Substitutions in a minibinder against a bAvd-like protein

A lone phenylalanine lies among leucines and charged side chains on a helical face of the target, a bAvd-like domain-containing protein from the Patescibacteria group. All structures and binding effects here are computed, not measured, and may be mistaken.

Target sequence: MEKEKPNKDSFQETPIIYHLSMLYENARQAIRSFPKHERYSLGEKIERLILESIELAVSANIATKYERENYLIRLGAKIDVLKIIFRLALGAKFIEFSKYLGTEKQLLELGKMTGGWLRFCRAHS

Starting binder, 65 residues: MSELEKKLLELIRNGASEEEFQEFAENDAKDNSELQALVSIIYRFKEEGYDTEEGTKKFLEEEEQ

Predicted complex (target, then binder):
């Protein structure tokens, strides 16, 4: 039986998964202020993107180094889409600025962590 | 609330220019990437007419754990 233990050449990924989990909780609170119809459309999309991002982060963690870069590129793309969607939510006044500021800061941090992990993978491939 | 966070709020309250925000980010918050990110977000939305002072104050107070 082979366990896919953490690859010691890989970036420490635990902060990314932790921060995605925190983003999920904060996003759900922000979505509660959405108009009811928007919770089932834009809100549901936000939640799904975050859960998919968690899946990608987990996959990148256990991946071989050939596969890891692709997972990280996809994760970065979903983080970028989330930034756009939250900006749209703010402009439509679905959330107030204080909630937007919190989620945007989290997304910038996640982008930095994902980019750092991607650079590490490329430098050690 | 840290002294740097208080200074950021004063800049917002006083209607600081883009240059003043950039000077804060580059000098006072030189080693603080979180405040640098907040400055970039806050200034952009201040120019779009959002009430950034109350929202930023609320965010910073909630960050104190």
């Amino acid at each position: 039986m082979e366990k896919e233990k953490p690859n010691k050449d890989s970036f420490q990924e635990t902060p990314i998964i932790y921060h995605l989990s925190m983003l999920y909780e904060n996003a759900r609170q922000a979505i509660r202020s959405f108009p009811k119809h928007e919770r089932y459309s834009l809100g549901e999309k936000i939640e799904r993107l975050i859960l998919e991002s968690i899946e990608l982060a987990v996959s990148a963690n256990i991946a071989t180094k050939y596969e890891r870069e692709n997972y990280l590129i996809r994760l970065g793309a979903k983080i970028d889409v989330l930034k756009i969607i939250f900006r749209l939510a703010l402009g439509a006044k679905f959330i107030e600025f204080s909630k937007y500021l919190g989620t945007e800061k989290q997304l910038l941090e996640l982008g930095k962590m994902t980019g750092g992990w991607l650079r590490f993978c490329r430098a050690h491939s | 609330m840290s002294e740097l966070e208080k200074k950021l709020l004063e800049l917002i309250r006083n209607g600081a220019s883009e240059e003043e925000f950039q000077e804060f980010a580059e000098n006072d918050a030189k080693d603080n990437s979180e405040l640098q990110a907040l400055v970039s977000i806050i200034y952009r939305f201040k120019e779009e007419g959002y009430d950034t002072e109350e929202g930023t104050k609320k965010f910073l107070e909630e960050e104190e754990q």

Each design alters the binder and is compared with the parent sequence, the best one so far.

The first design is p.Gln22Lys + p.Ala37Ile, made in a starting binder that has no reliable docked position. Predicted affinity is much higher, and this becomes the parent sequence. Ile37, in binder helix 3, rests against target Lys105, Leu108 and Glu109, while Lys22 in helix 2 makes no lasting contact. Added hydrophobic surface plausibly anchors the helix, though neither substitution is tested alone.

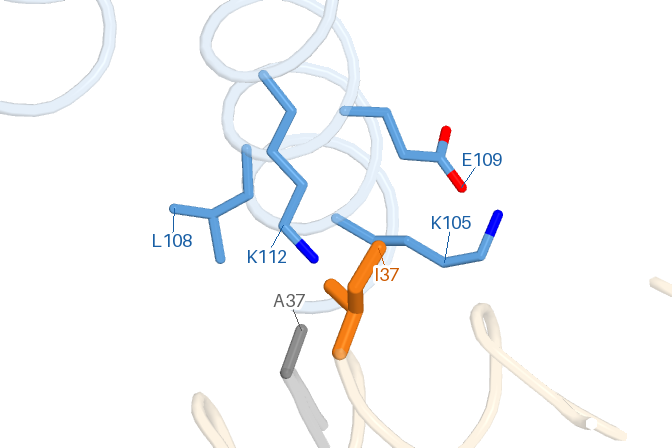
Binder p.Ala37Ile (old side chain gray, new orange) with target Lys105, Leu108, Glu109 and Lys112 (blue). Each close-up shows one of several predicted models, with close polar atoms joined by dashes; the text counts only contacts that most of the models share.

In p.Leu38Ile + p.Thr52Val, the original leucine contacts target Leu101 and Lys105, and the threonine, in helix 4, contacts target Phe97. The pair is expected to hurt. The binder docks differently, with Ile38 on target Val81, Ile84 and Ile85 and Val52 grazing target Leu88.

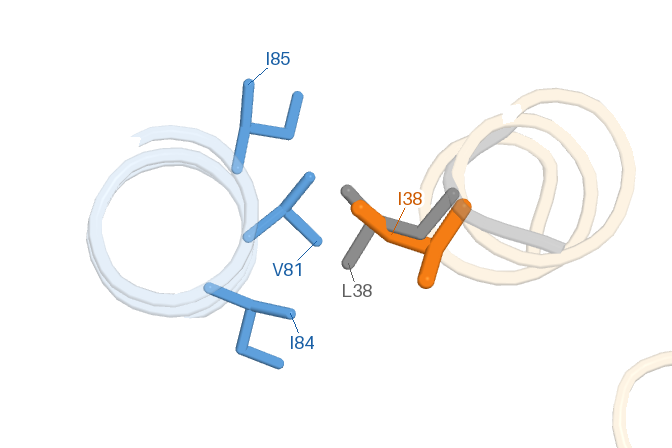
p.Leu38Ile with target Val81, Ile84 and Ile85, the old binder superimposed on the new pose.

The design p.Arg44Lys + p.Glu63Asp replaces an arginine salt-bridged to target Glu104 and a glutamate that brushes target Lys105. Predicted affinity is lower. Neither new residue holds a contact, perhaps because shorter side chains preserve charge but not reach.

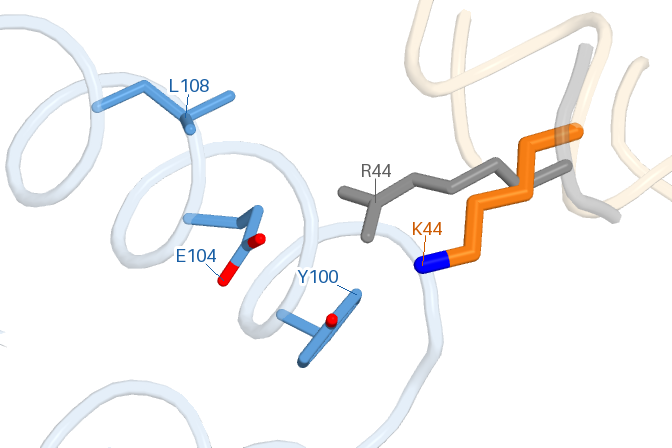
p.Arg44Lys with target Tyr100, Glu104 and Leu108.

Next, p.Leu38Ile alone changes the leucine lying against target Leu101 and Lys105. It is expected to help and is carried forward. Ile38 keeps both partners, and binder Glu34 no longer sits near the like-charged target Glu109, suggesting a better-seated helix. The earlier pair's setback therefore seems to involve p.Thr52Val.

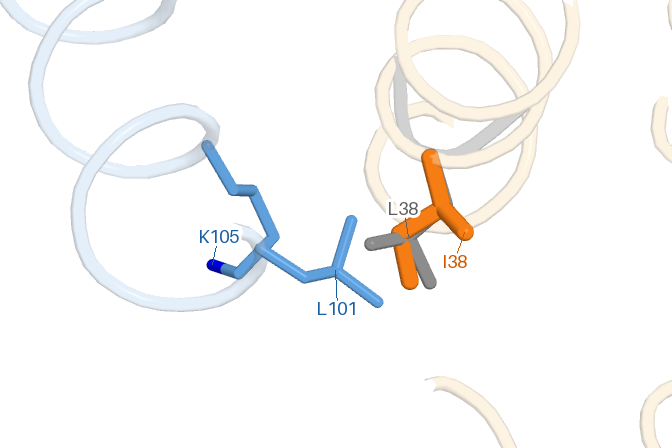
p.Leu38Ile with target Leu101 and Lys105.

With p.Phe45Asp + p.Lys58Gln, the binder gives up a ring touching target Arg87, Leu90, Phe97 and Tyr100, and a lysine that contacts target Ser98 and pairs with target Glu96. Predicted affinity is far lower, and no dependable pose emerges. Placing a carboxylate in a largely hydrophobic patch is probably costly, although the lysine's loss may contribute.

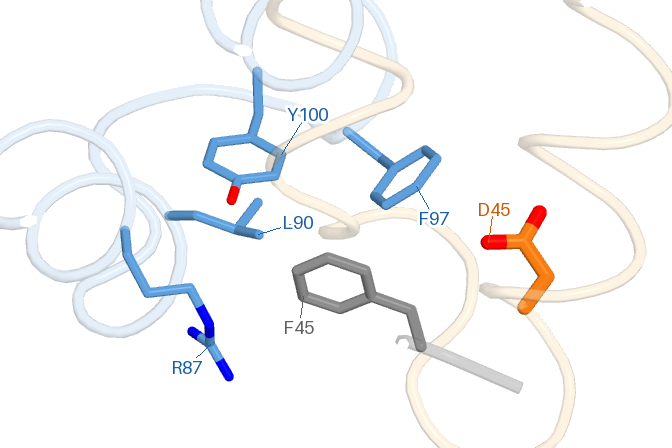
p.Phe45Asp superimposed on the earlier pose, with target Arg87, Leu90, Phe97 and Tyr100.

The design p.Glu34Arg + p.Phe45Leu + p.Lys58Leu changes those same two residues and a glutamate salt-bridged to target Lys105. This is expected to hurt greatly. Docking becomes uncertain. Arg34 could repel the lysine its predecessor attracted, but the three effects cannot be separated.

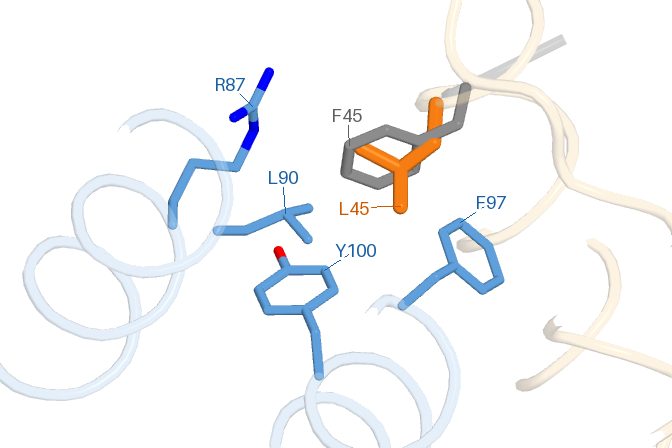
p.Phe45Leu with target Arg87, Leu90, Phe97 and Tyr100.

On its own, p.Glu34Ser removes that acidic partner of target Lys105. The result is a much lower predicted affinity. The binder relocates, with Ser34 against target Val81, so the salt bridge probably helps specify where helix 3 sits.

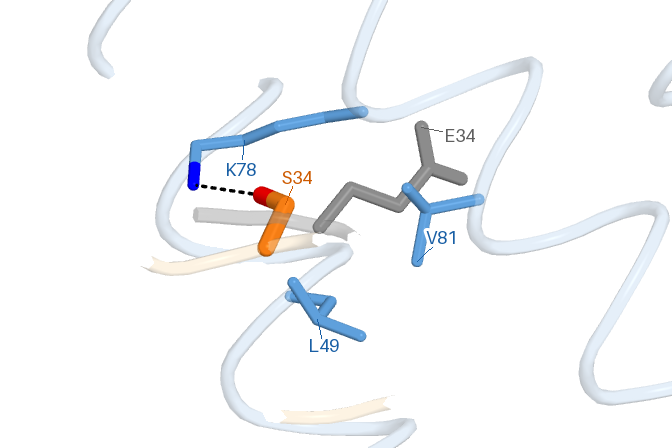
p.Glu34Ser with target Leu49, Lys78 and Val81, the old binder superimposed on the new pose.

The substitution p.Asp51Glu lengthens a loop residue that only skims target Phe97. It is expected to hurt severely, leaving no trustworthy pose. So faint a contact cannot explain this; aspartate may instead help shape the loop into helix 4.

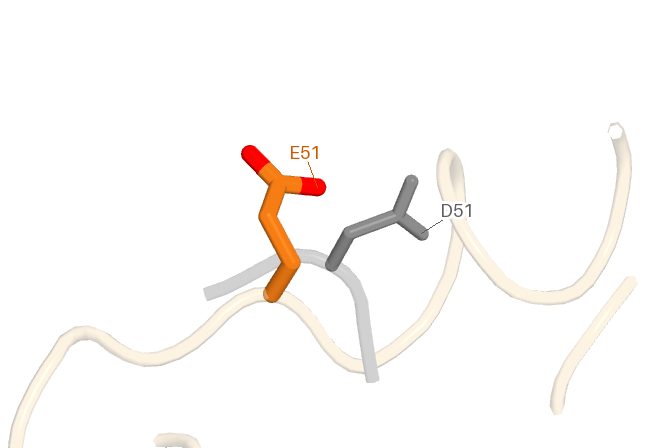
p.Asp51Glu superimposed on the earlier pose, with no target residue near enough to draw.

In helix 3, p.Ile42Val trims a residue with no consistent target contact. Predicted affinity is higher, giving a new parent sequence. Val42 now meets target Phe97 and Leu101, possibly because removing one carbon lets the helix settle closer.

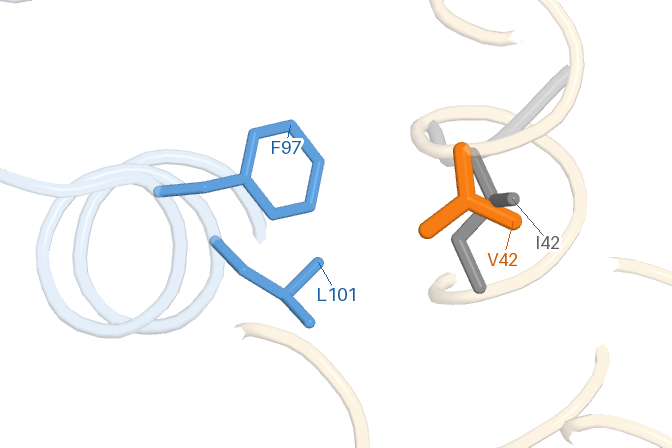
p.Ile42Val with target Phe97 and Leu101.

The design p.Glu23Asp + p.Tyr43Ala + p.Lys58Glu alters two residues without stable target contacts, plus the lysine that pairs with target Glu96 and touches target Ser98. Together they are expected to help, and all are kept. Asp23 and Ala43 remain off the interface, while Glu58 hydrogen-bonds to target Ser98. The old salt bridge is apparently dispensable, but no single substitution can be credited.

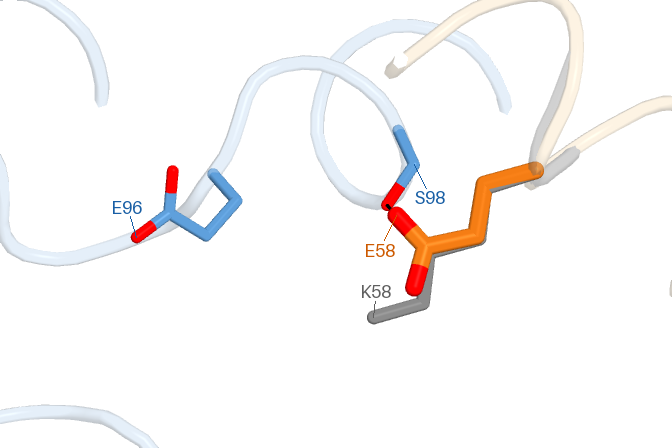
p.Lys58Glu with target Glu96 and Ser98.

Now p.Thr52Val is tried alone, swapping hydroxyl for methyl in a residue against target Phe97. Predicted affinity is far lower. Val52 still touches that ring, but the pose shifts and binder Val42 loses its contact with it. In these surroundings, valine may disturb how its neighbours pack.

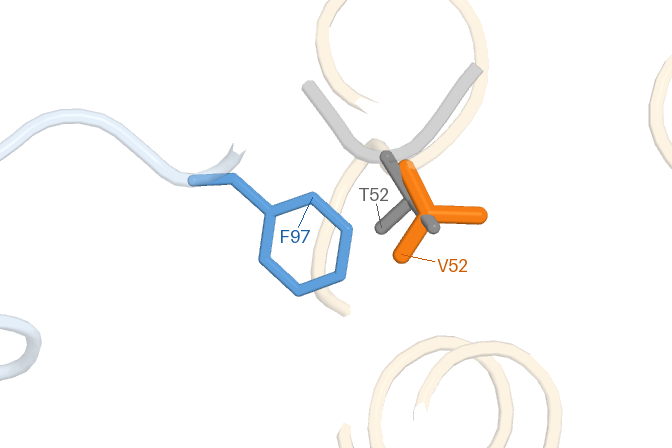
p.Thr52Val with target Phe97.

The design p.Phe45Tyr + p.Tyr50His + p.Glu63Arg changes the ring contacting target Arg87, Leu90, Phe97 and Tyr100, a loop tyrosine that hydrogen-bonds to target Arg87 and rests on Leu90, and the glutamate grazing target Lys105. The combination is expected to hurt badly. Tyr45 keeps its partners and adds a hydrogen bond to target Tyr100, but His50 and Arg63 make no lasting contacts. Binder Arg44 also loses its salt bridge, and binder Glu58 nears the like-charged target Glu96. One new hydrogen bond seemingly cannot offset all this.

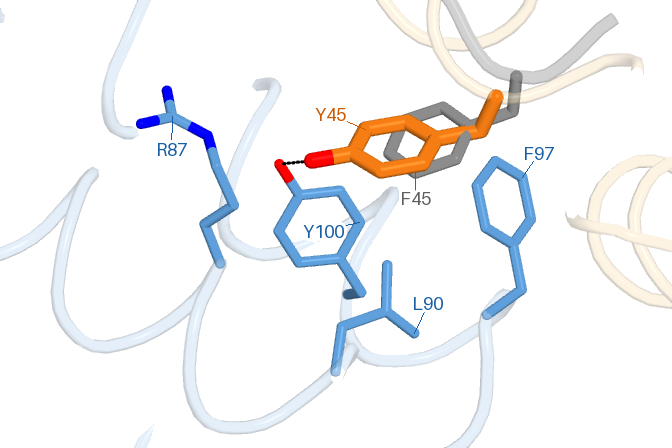
p.Phe45Tyr with target Arg87, Leu90, Phe97 and Tyr100.

In p.Ile37Met + p.Asp51Trp, the isoleucine starts against target Lys105, Leu108 and Glu109, and the aspartate at the edge of target Phe97. Predicted affinity is lower. The binder moves, putting Met37 on target Lys45 and Leu49 and Trp51 on target Leu88. These hydrophobic side chains may favor a competing surface.

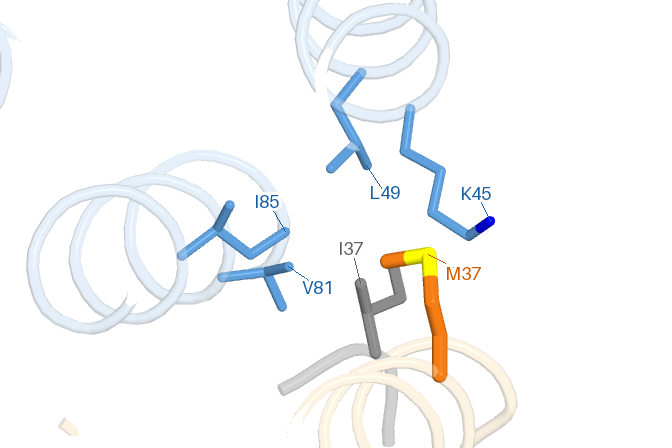
p.Ile37Met with target Lys45, Leu49, Val81 and Ile85, the old binder superimposed on the new pose.

The same two residues, with the same contacts, change in p.Ile37Val + p.Asp51Glu. This is expected to hurt a great deal. In another altered pose, Val37 brushes target Lys45 and Glu51 skims target Gly91 and Ala92. Since p.Asp51Glu was already unfavorable alone, valine's share is unclear.

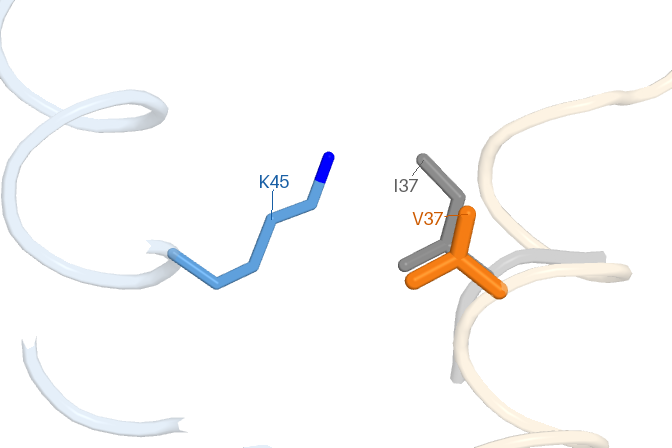
p.Ile37Val with target Lys45, the old binder superimposed on the new pose.

The substitution p.Lys46Ile affects a helix 3 residue with no persistent target contact. Predicted affinity is much lower. Ile46 makes none either, though binder Glu34 again approaches target Glu109. The contacts hardly account for so large an effect.

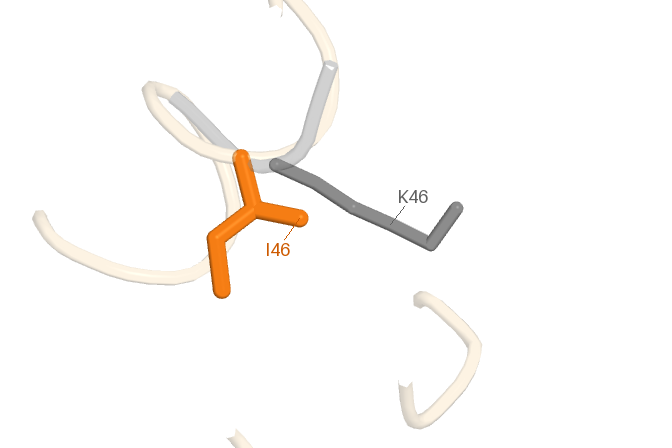
p.Lys46Ile, with no target residue near enough to draw.

The design p.Phe45Ala + p.Thr52Val removes the ring touching target Arg87, Leu90, Phe97 and Tyr100 and replaces the threonine beside target Phe97. It is expected to help and becomes the parent sequence. Ala45 and Val52 both contact target Phe97, and binder Tyr50 gains contact with target Gly91, although binder Arg44 loses target Glu104 and nears the like-charged target Arg87. Valine alone was unfavorable in the same parent, so alanine may free the room it needs.

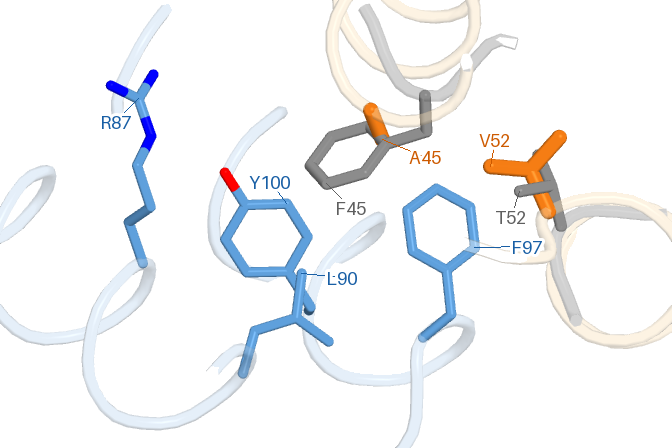
p.Phe45Ala + p.Thr52Val with target Arg87, Leu90, Phe97 and Tyr100.

In helix 4, p.Val52Met + p.Thr56Ile enlarges residues lying against target Phe97 and Leu101, respectively. Predicted affinity is far lower, and the binder has no reliable placement. Either side chain might overfill a close-fitting interface.

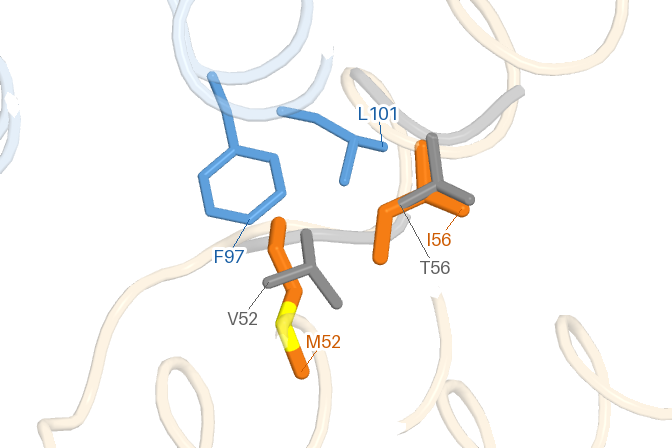
p.Val52Met + p.Thr56Ile with target Phe97 and Leu101.

The best design overall carries p.Gln22Lys + p.Glu23Asp + p.Ala37Ile + p.Leu38Ile + p.Ile42Val + p.Tyr43Ala + p.Phe45Ala + p.Thr52Val + p.Lys58Glu. Its interface is confidently modelled, and its predicted affinity is far higher than at the start.

Final sequence: MSELEKKLLELIRNGASEEEFKDFAENDAKDNSELQIIVSIVARAKEEGYDVEEGTKEFLEEEEQ

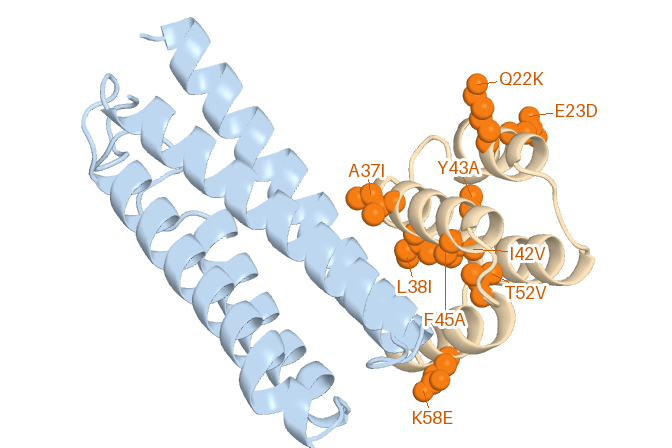
The final complex, target pale blue and binder pale orange, with side chains that differ from the start as orange spheres.

The predictions favor compact hydrophobic side chains around target Phe97: binder Val42, with Ala45 and Val52 taken together. Along target Leu101, Lys105 and Leu108, they favor binder isoleucines at 37, 38 and 41, supported by Thr56 and Phe59, although positions 41 and 59 were never varied. At the edges, the preferred binder has Glu34 paired with target Lys105, Tyr50 over target Leu90 and Gly91, and Glu58 beside target Ser98.

The predictions disfavor removing the binder's negative charge at 34, replacing its Asp51 or Lys46, enlarging 52 and 56 together, and introducing Val52 while Phe45 remains. Close fit appears to matter more here than side-chain size or any added hydrogen bond.